Client: The target is phage tail assembly chaperone G from Jeotgalibacillus aurantiacus: MEITLQVIDEQNEVEEKHFSVPFVPASTMLAYFEIEEKIENKKQLKPSEIKLYVDLIVKTFRNQFTAEEFFDGVPSHQLMGVITEFILSINKDPYADKKGEPSGERQKTVN

The starting nanobody, numbered sequentially along its chain, is: DVQLVESGGGLVQPGGSLRLSCAASESLPIGTLMAWYRQGPGEQRELVAVIASAGLTKYADSVKGRFTISRDNAKNMVYLLMSNLRPEDTAVYYCNRYGGGPWGQGTQVTVSS

Here is the predicted structure of the unmutated complex.
């Protein structure tokens, strides 16, 4: 599982930082189910609910970055897409590498 | 245990619309992601759209802007609204859990003049 954050370096230029974890532990899946229980299937997530998913991302990546670094490092229009890709990654579909989901690029979700 | 039955397919002209339905025989486990897949003639089955129980969605690039996945957890239903249909959308459409499970018979969608 991998994630890319944009950071501004000392020369005020954008740098990409890449983070990875070797596997997704079962504790991530359990915490995901607990988040889903709190969300009453609303079509629009509250900021506090978005924060729950981001905190899970941070924990799953073993605090290689903070929630603040995540929110500052994701382009604003890509936030929900990145969260959705994380959820899909913990529920990996064996057909996901086929024509429906290009495997050579990070997927961006548009809603 | 959980059976999924697809319906709503048919013959439609290019540019037309269809709404597919997927009925689950019982409530799905919390956190279950539901998806639509399709298999065209001589093709492998591919992911079309996925929806989380919280309503987060993702679409295959080929259907973005034309298809809308939705779910009604209280009714154990998943839907696929297909608009601006093209001949290449011709396939058997299957509903399943994201990550797989037993496949149903699907519902045939044919886009032809």
């Amino acid at each position: 599982m991998e994630i890319t954050l944009q950071v501004i370096d000392e020369q005020n230029e954008v740098e990409e930082k890449h983070f990875s974890v070797p596997f997704v532990p079962a504790s991530t899946m359990l915490a995901y189910f607990e988040i889903e229980e709190k969300i009453e299937n609303k079509k629009q997530l509250k900021p506090s609910e978005i924060k729950l998913y981001v905190d899970l991302i941070v924990k799953t990546f073993r605090n290689q970055f903070t929630a603040e670094e995540f929110f500052d490092g994701v382009p604003s229009h890509q936030l929900m897409g990145v969260i959705t890709e994380f959820i899909l990654s913990i529920n990996k579909d064996p057909y996901a590498d086929k024509k429906g989901e290009p495997s050579g690029e990070r997927q961006k979700t548009v809603n | 245990d959980v059976q999924l039955v697809e319906s709503g397919g048919g013959l439609v002209q290019p540019g037309g619309s269809l709404r597919l339905s997927c009925a689950a025989s019982e409530s799905l486990p919390i956190g279950t992601l539901m998806a639509w897949y399709r298999q065209g003639p001589g093709e492998q089955r591919e992911l079309v759209a996925v929806i989380a129980s919280a309503g987060l969605t993702k679409y295959a690039d080929s259907v973005k802007g034309r298809f809308t996945i939705s779910r009604d957890n209280a009714k154990n239903m998943v839907y696929l609204l297909m608009s601006n249909l093209r001949p290449e959308d011709t396939a058997v459409y299957y509903c399943n859990r994201y990550g797989g499970g037993p496949w149903g018979q699907g519902t045939q969608v044919t886009v032809s003049s």

Consultant: All the structures and outcomes here are model predictions, with no experimental measurement behind them.

Client: Take S53N with G100Y. The binder's Ser53, in CDR2, hydrogen-bonds to target Glu36, while Gly100 in CDR3 makes no lasting contact.

Consultant: This variant scores above the start and becomes the current lead. Asn53 bonds to both Glu36 and Tyr53 on the target, though the binder shifts and its Ala54 loses target Glu36 and Ile39. The longer amide plausibly helps by bridging two partners. Tyr100 finds no steady contact, but its contribution can't be separated out.

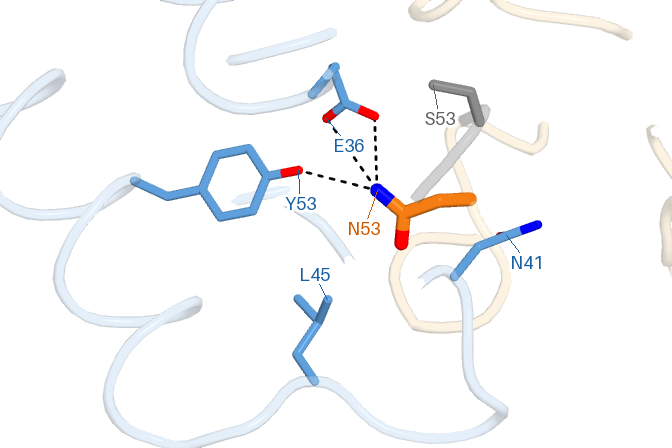
S53N beside target Glu36 and Tyr53, with the old side chain gray, the new one orange and target residues blue. Each close-up shows one of several predicted models, with close polar atoms joined by dashes; only those that persist from model to model count as bonds in the text.

Client: What about A52D and Y98G? Ala52 in CDR2 grazes target Tyr32, and Tyr98 in CDR3 rests on target Leu88.

Consultant: The pair ranks far lower, with no reliable binding pose predicted. Removing the ring may uncover a hydrophobic patch, or the aspartate may be too confined to stay hydrated.

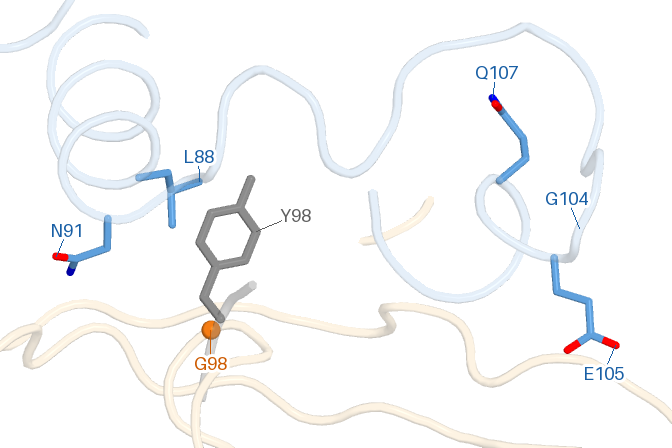
Y98G near target Leu88 and Asn91.

Client: Next are G55D and Y100A. Gly55 in CDR2 brushes target Lys42, Lys43, Leu45 and Met80, and Tyr100 has no steady partner.

Consultant: They score about level with the current lead, which stays. Asp55 meets target Gln44 and Leu45, bonding to the latter's backbone, but the pose moves and binder Asn53 loses its bond to target Glu36. Gain and loss may cancel.

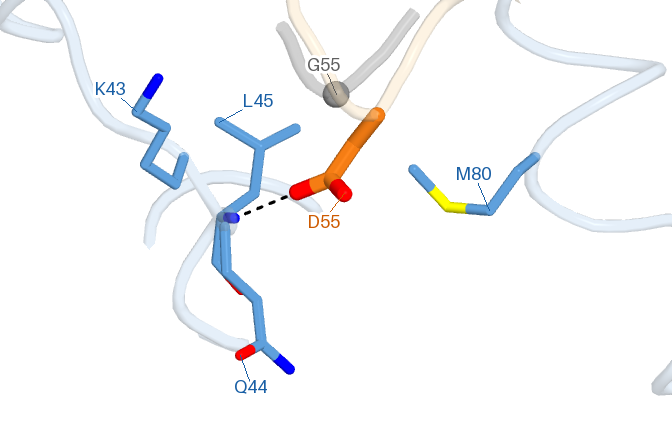
G55D beside target Gln44 and Leu45.

Client: And G31Y with Y100V? Gly31, in CDR1, makes a backbone hydrogen bond to target Tyr32, while Tyr100 is unengaged.

Consultant: The ranking is essentially unchanged, so neither edit is kept. In a shifted pose, Tyr31 retains the bond and lies against target Tyr32, Phe33 and Glu36, while Val100 stays free. There is evidently room for a ring at 31, though the added contact brings no clear gain.

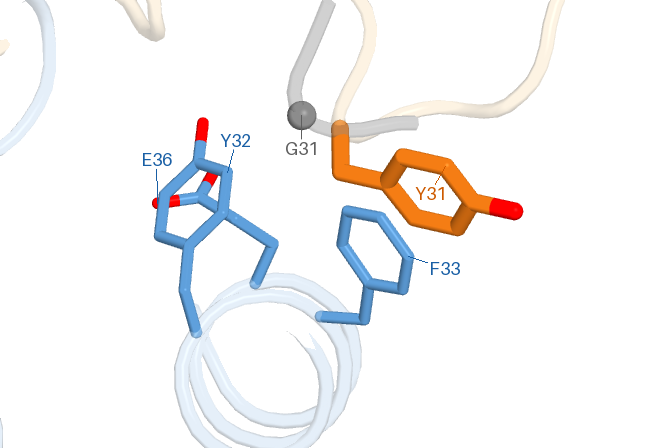
G31Y among target Tyr32, Phe33 and Glu36.

Client: Consider A52R and Y59N, both in CDR2. Ala52 just reaches target Tyr32, and Tyr59 has no consistent contact.

Consultant: This comes out far behind in the prediction, without a dependable pose. Both charges at 52 have now accompanied a large drop, which suggests limited room, though losing Tyr59 could also unsettle the nanobody itself.

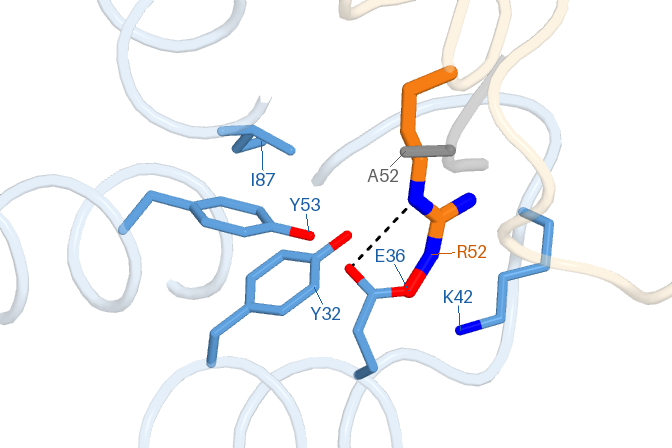
A52R near target Tyr32, Glu36 and Ile87.

Client: How do G31L and K58Y fare? Gly31 has its backbone bond to target Tyr32. Lys58 in CDR2 lies against target Glu85 and Leu88, forming a salt bridge with the glutamate.

Consultant: They score below the current lead. Leu31 touches target Phe33 but lacks the bond, and Tyr58 sits on target Thr84 and Leu88 without the salt bridge. As the binder shifts, its Ala54 regains target Glu36 and Ile39 while other contacts slip. The lost polar anchors may outweigh the new packing.

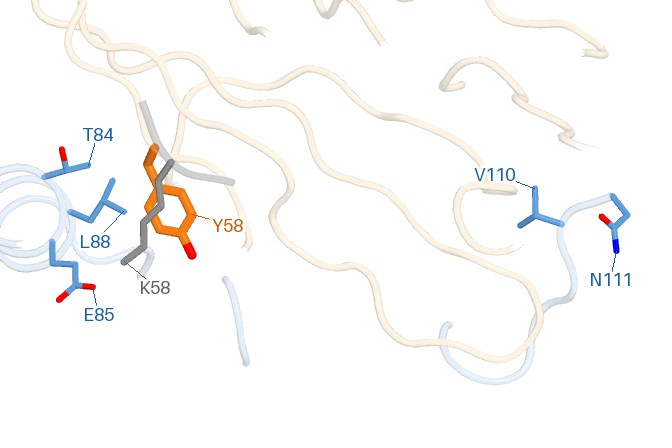
K58Y beside target Thr84, Glu85 and Leu88.

Client: What of G31A with Y98N? Gly31 bonds to target Tyr32, and Tyr98 covers target Leu88.

Consultant: The variant ranks much lower, and no trustworthy pose emerges. Since position 31 has accommodated tyrosine, I suspect Y98N more: a small amide is a poor substitute for a ring against leucine.

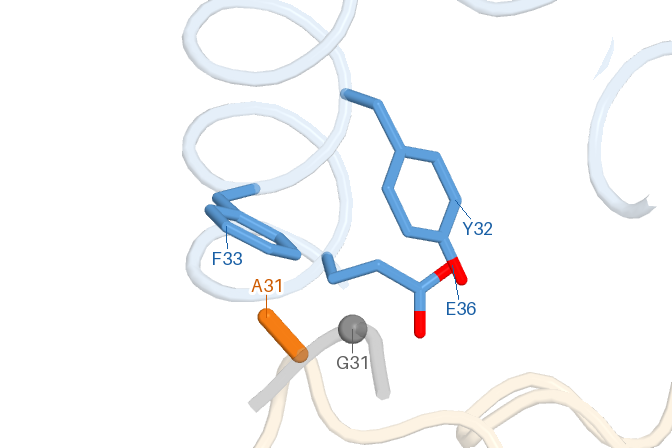
G31A near target Tyr32, Phe33 and Glu36.

Client: Suppose K58Y is paired with I30P. Ile30 in CDR1 leans on target Glu36, and Lys58 contacts target Glu85 and Leu88.

Consultant: That comes out behind in the prediction. Pro30 meets target Glu37, and Tyr58 keeps only target Leu88. Despite some gains in the altered pose, binder Gly31 and Asn53 lose their bonds to target Tyr32 and Glu36, respectively. The missing salt bridge is again a plausible cost, and proline may also constrain the loop.

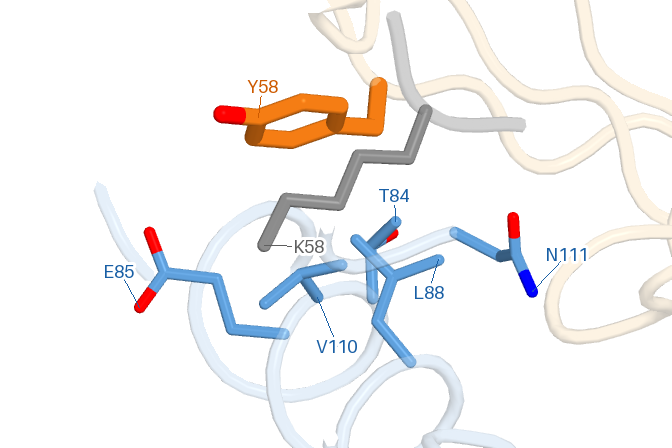
K58Y near target Glu85 and Leu88.

Client: Then G31D and K58H, at the backbone bond to target Tyr32 and the salt bridge to target Glu85?

Consultant: These score far below the current lead, and the binder can't be placed with confidence. Histidine is shorter than lysine and mostly neutral, so it probably can't sustain the bridge. Asp31 might also be repelled by target Glu36.

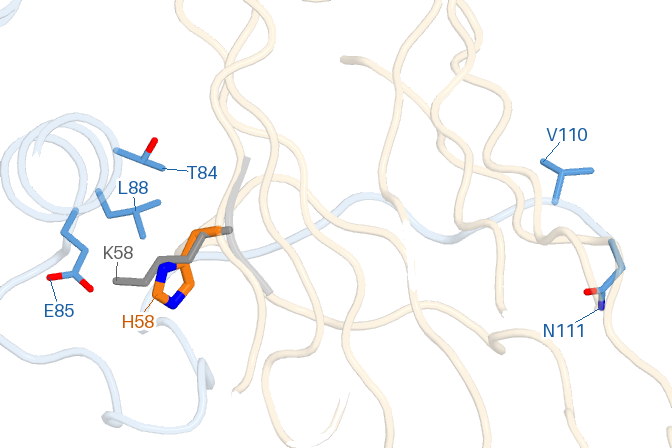
K58H near target Thr84, Glu85 and Leu88.

Client: How about L33N and G99W? Leu33 in CDR1 nestles against target Ile87, Leu88 and Asn91. Gly99 in CDR3 skims target Asp93 and Ala96.

Consultant: The ranking falls far lower, with no settled pose. Asparagine is about leucine's size but polar, a likely mismatch for that largely hydrophobic patch. The bulky tryptophan could contribute too.

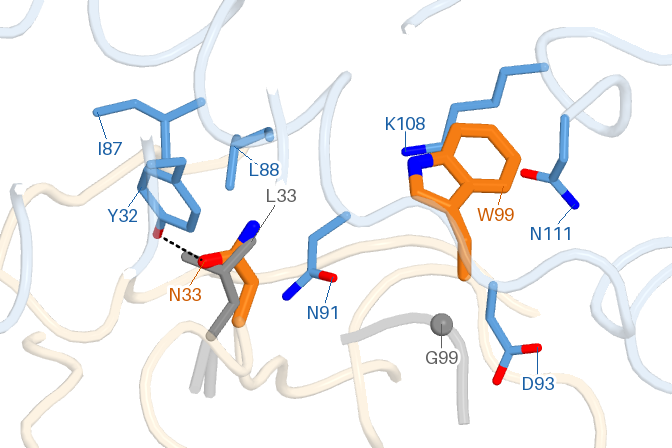
L33N and G99W, with target Ile87, Leu88, Asn91 and Asp93.

Client: Now L56Y with K58M. Leu56 in CDR2 fits against target Leu45, Tyr53 and Ile83, and Lys58 pairs with target Glu85.

Consultant: This variant lands far behind in the prediction, its pose uncertain. Methionine offers much of lysine's reach without the charge, while tyrosine may fit poorly in the space leucine fills.

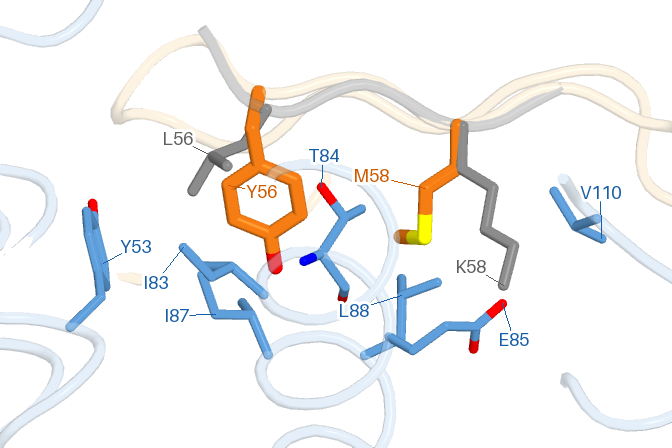
L56Y and K58M, with target Tyr53, Ile83, Glu85 and Leu88.

Client: What happens with G55A and G99R? Gly55 lightly touches target Lys42, Lys43, Leu45 and Met80, as Gly99 does target Asp93 and Ala96.

Consultant: The variant ranks higher, and both edits pass into the current lead. Ala55 rests on target Leu45 and Arg99 against target Lys92, while binder Leu56 shifts from target Leu45 to Thr84. Replacing the glycines may fill gaps and steady the loops, though the credit can't be divided.

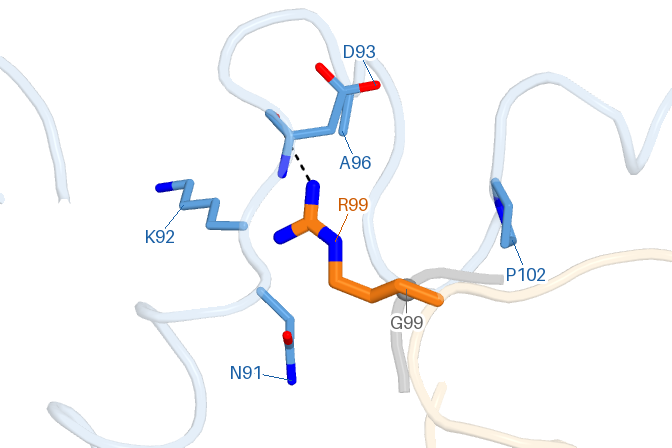
G99R near target Lys92, Asp93 and Ala96.

Client: And G31L with L56E? Gly31 still bonds to target Tyr32, and Leu56 now contacts target Tyr53, Ile83 and Thr84.

Consultant: They score well below the current lead, with no credible pose. Burying a carboxylate in that mostly nonpolar site would be costly, although Leu31 may share the blame.

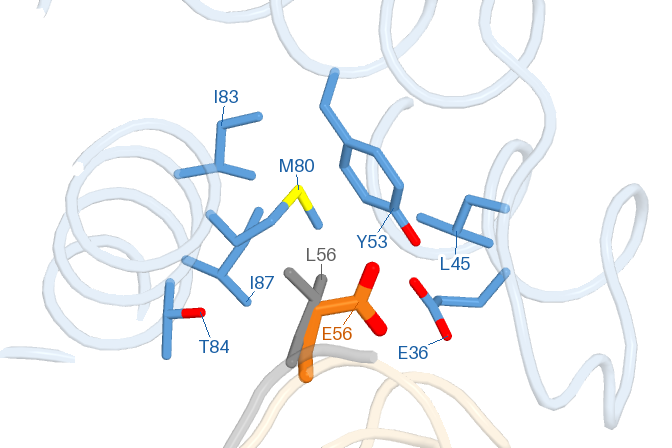
L56E among target Tyr53, Ile83 and Thr84.

Client: Take T32S and A54I. The binder's Thr32 in CDR1 grazes target Phe33, and its Ala54 in CDR2 touches target Lys43.

Consultant: The prediction is about even, so the current lead stands. Ser32 has no stable contact, Ile54 still meets target Lys43, and binder Arg99 slips off target Lys92. The larger side chain at 54 finds no new partner, which may explain the lack of gain.

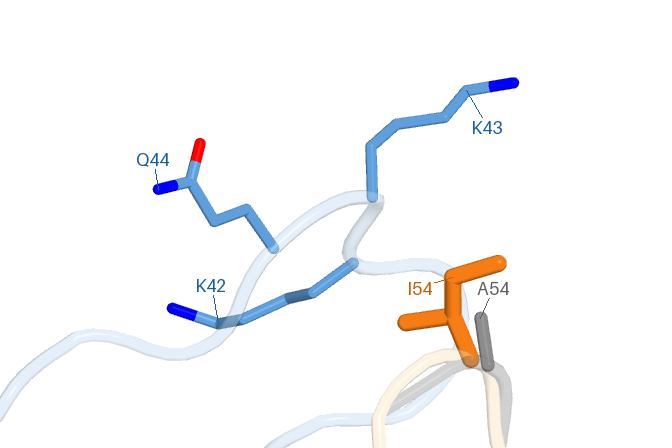
A54I beside target Lys42, Lys43 and Gln44.

Client: What about L33Y and L56H? Leu33 lies on target Leu88 and Asn91, and Leu56 on target Tyr53, Ile83 and Thr84.

Consultant: This ranks far lower. Tyr33 touches target Tyr32, Ile87 and Leu88 and bonds to the Ile87 backbone, while His56 adds target Met80 and Ile87 to leucine's partners. Those contacts don't explain the drop. The rings may force a poorer fit, since the pose moves and binder Gly31 loses its bond to target Tyr32.

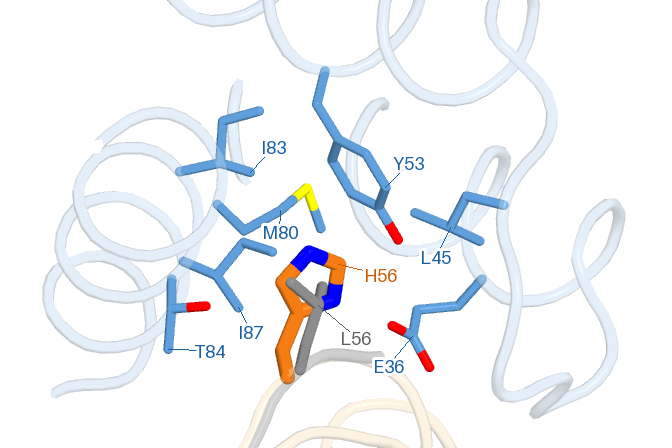
L56H among target Tyr53, Met80, Ile83, Thr84 and Ile87.

Client: Consider I30K and R99M. Ile30 rests against target Glu36, and Arg99 against target Lys92.

Consultant: The pair comes out ahead in the prediction and joins the current lead. Lys30 stays against target Glu36 and bonds to the backbone of both Glu36 and Ile39. Met99 reaches target Lys92 and Ala96. The binder's Pro29 also gains target Phe33, and its Ala54 a backbone bond to target Asn41. Lysine's amine suits backbone carbonyls, and methionine avoids putting a positive charge beside a lysine, so either edit could help.

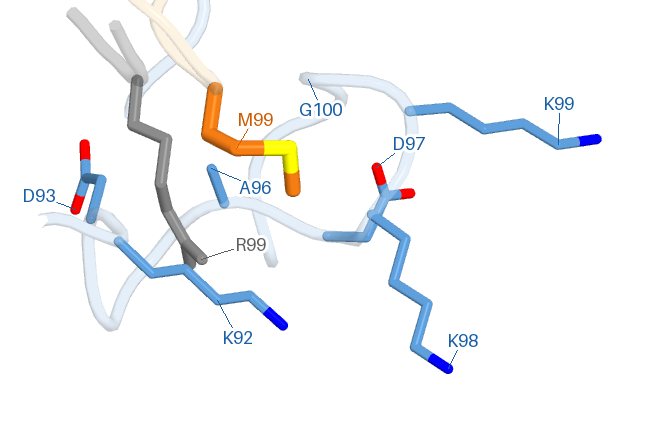
R99M near target Lys92 and Ala96.

Client: And L33V with N53E? Leu33 contacts target Ile87, Leu88 and Asn91, and Asn53 bonds to target Glu36 and Tyr53.

Consultant: That scores below the current lead. The shorter Val33 retains only target Asn91. Glu53 touches target Glu36 and Ile39 without the former hydrogen bonds, bringing two negative charges together. The pose shifts, and binder Ala55 loses its backbone bond to target Lys42. Thinner packing and repulsion are both plausible causes.

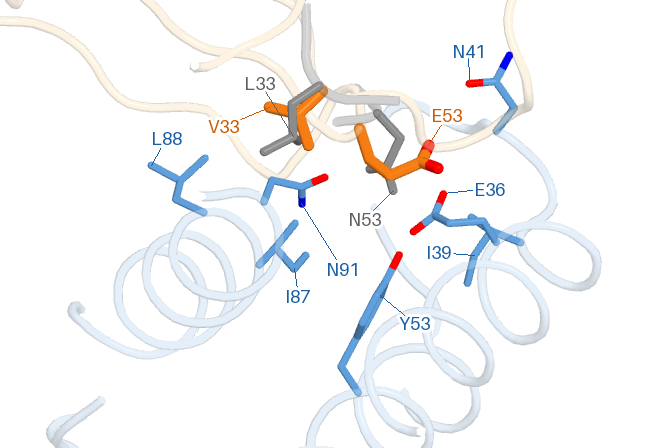
N53E and L33V, with target Glu36, Tyr53, Ile87, Leu88 and Asn91.

Client: Which design is best overall?

Consultant: The one carrying I30K, S53N, G55A, G99M and G100Y ranks far higher than the start, with a confidently predicted interface: DVQLVESGGGLVQPGGSLRLSCAASESLPKGTLMAWYRQGPGEQRELVAVIANAALTKYADSVKGRFTISRDNAKNMVYLLMSNLRPEDTAVYYCNRYMYGPWGQGTQVTVSS

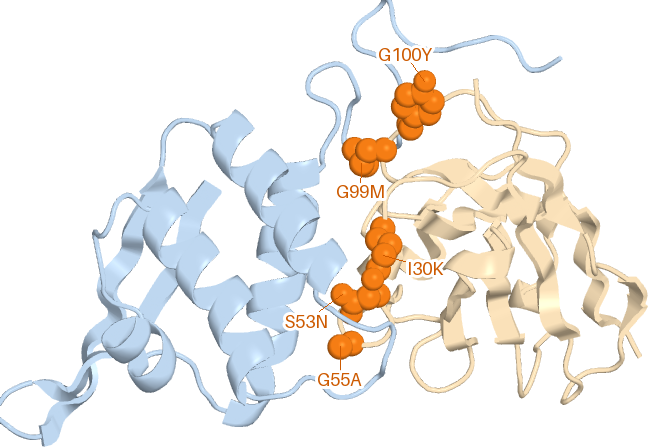
The final complex, with the target pale blue, the binder pale orange and side chains that differ from the start as orange spheres.

Client: What does this target want from a binder?

Consultant: The predictions favor hydrophobic cover for the target's helical face, with polar anchors around it. Binder Leu33, Val50 and Tyr98 gather on target Leu88, and binder Leu56 fits against target Tyr53, Ile83 and Thr84. Binder Lys58 supplies the positive charge for target Glu85.

Around target Glu36, they favor hydrogen-bond donors, namely the binder's Lys30 and Asn53, along with a backbone bond from position 31 to target Tyr32. Alanines at binder 54 and 55 suffice against the target's Asn41 to Leu45 loop, and the long, uncharged binder Met99 suits target Lys92 and Ala96. Position 100 shows no clear preference.

They disfavor losing the charge at 58 or the ring at 98, putting a charge at 52 or an acid at 53, and trading the leucines at 33 and 56 for polar or aromatic residues. Since the edits all come in pairs, each of these preferences is an inference.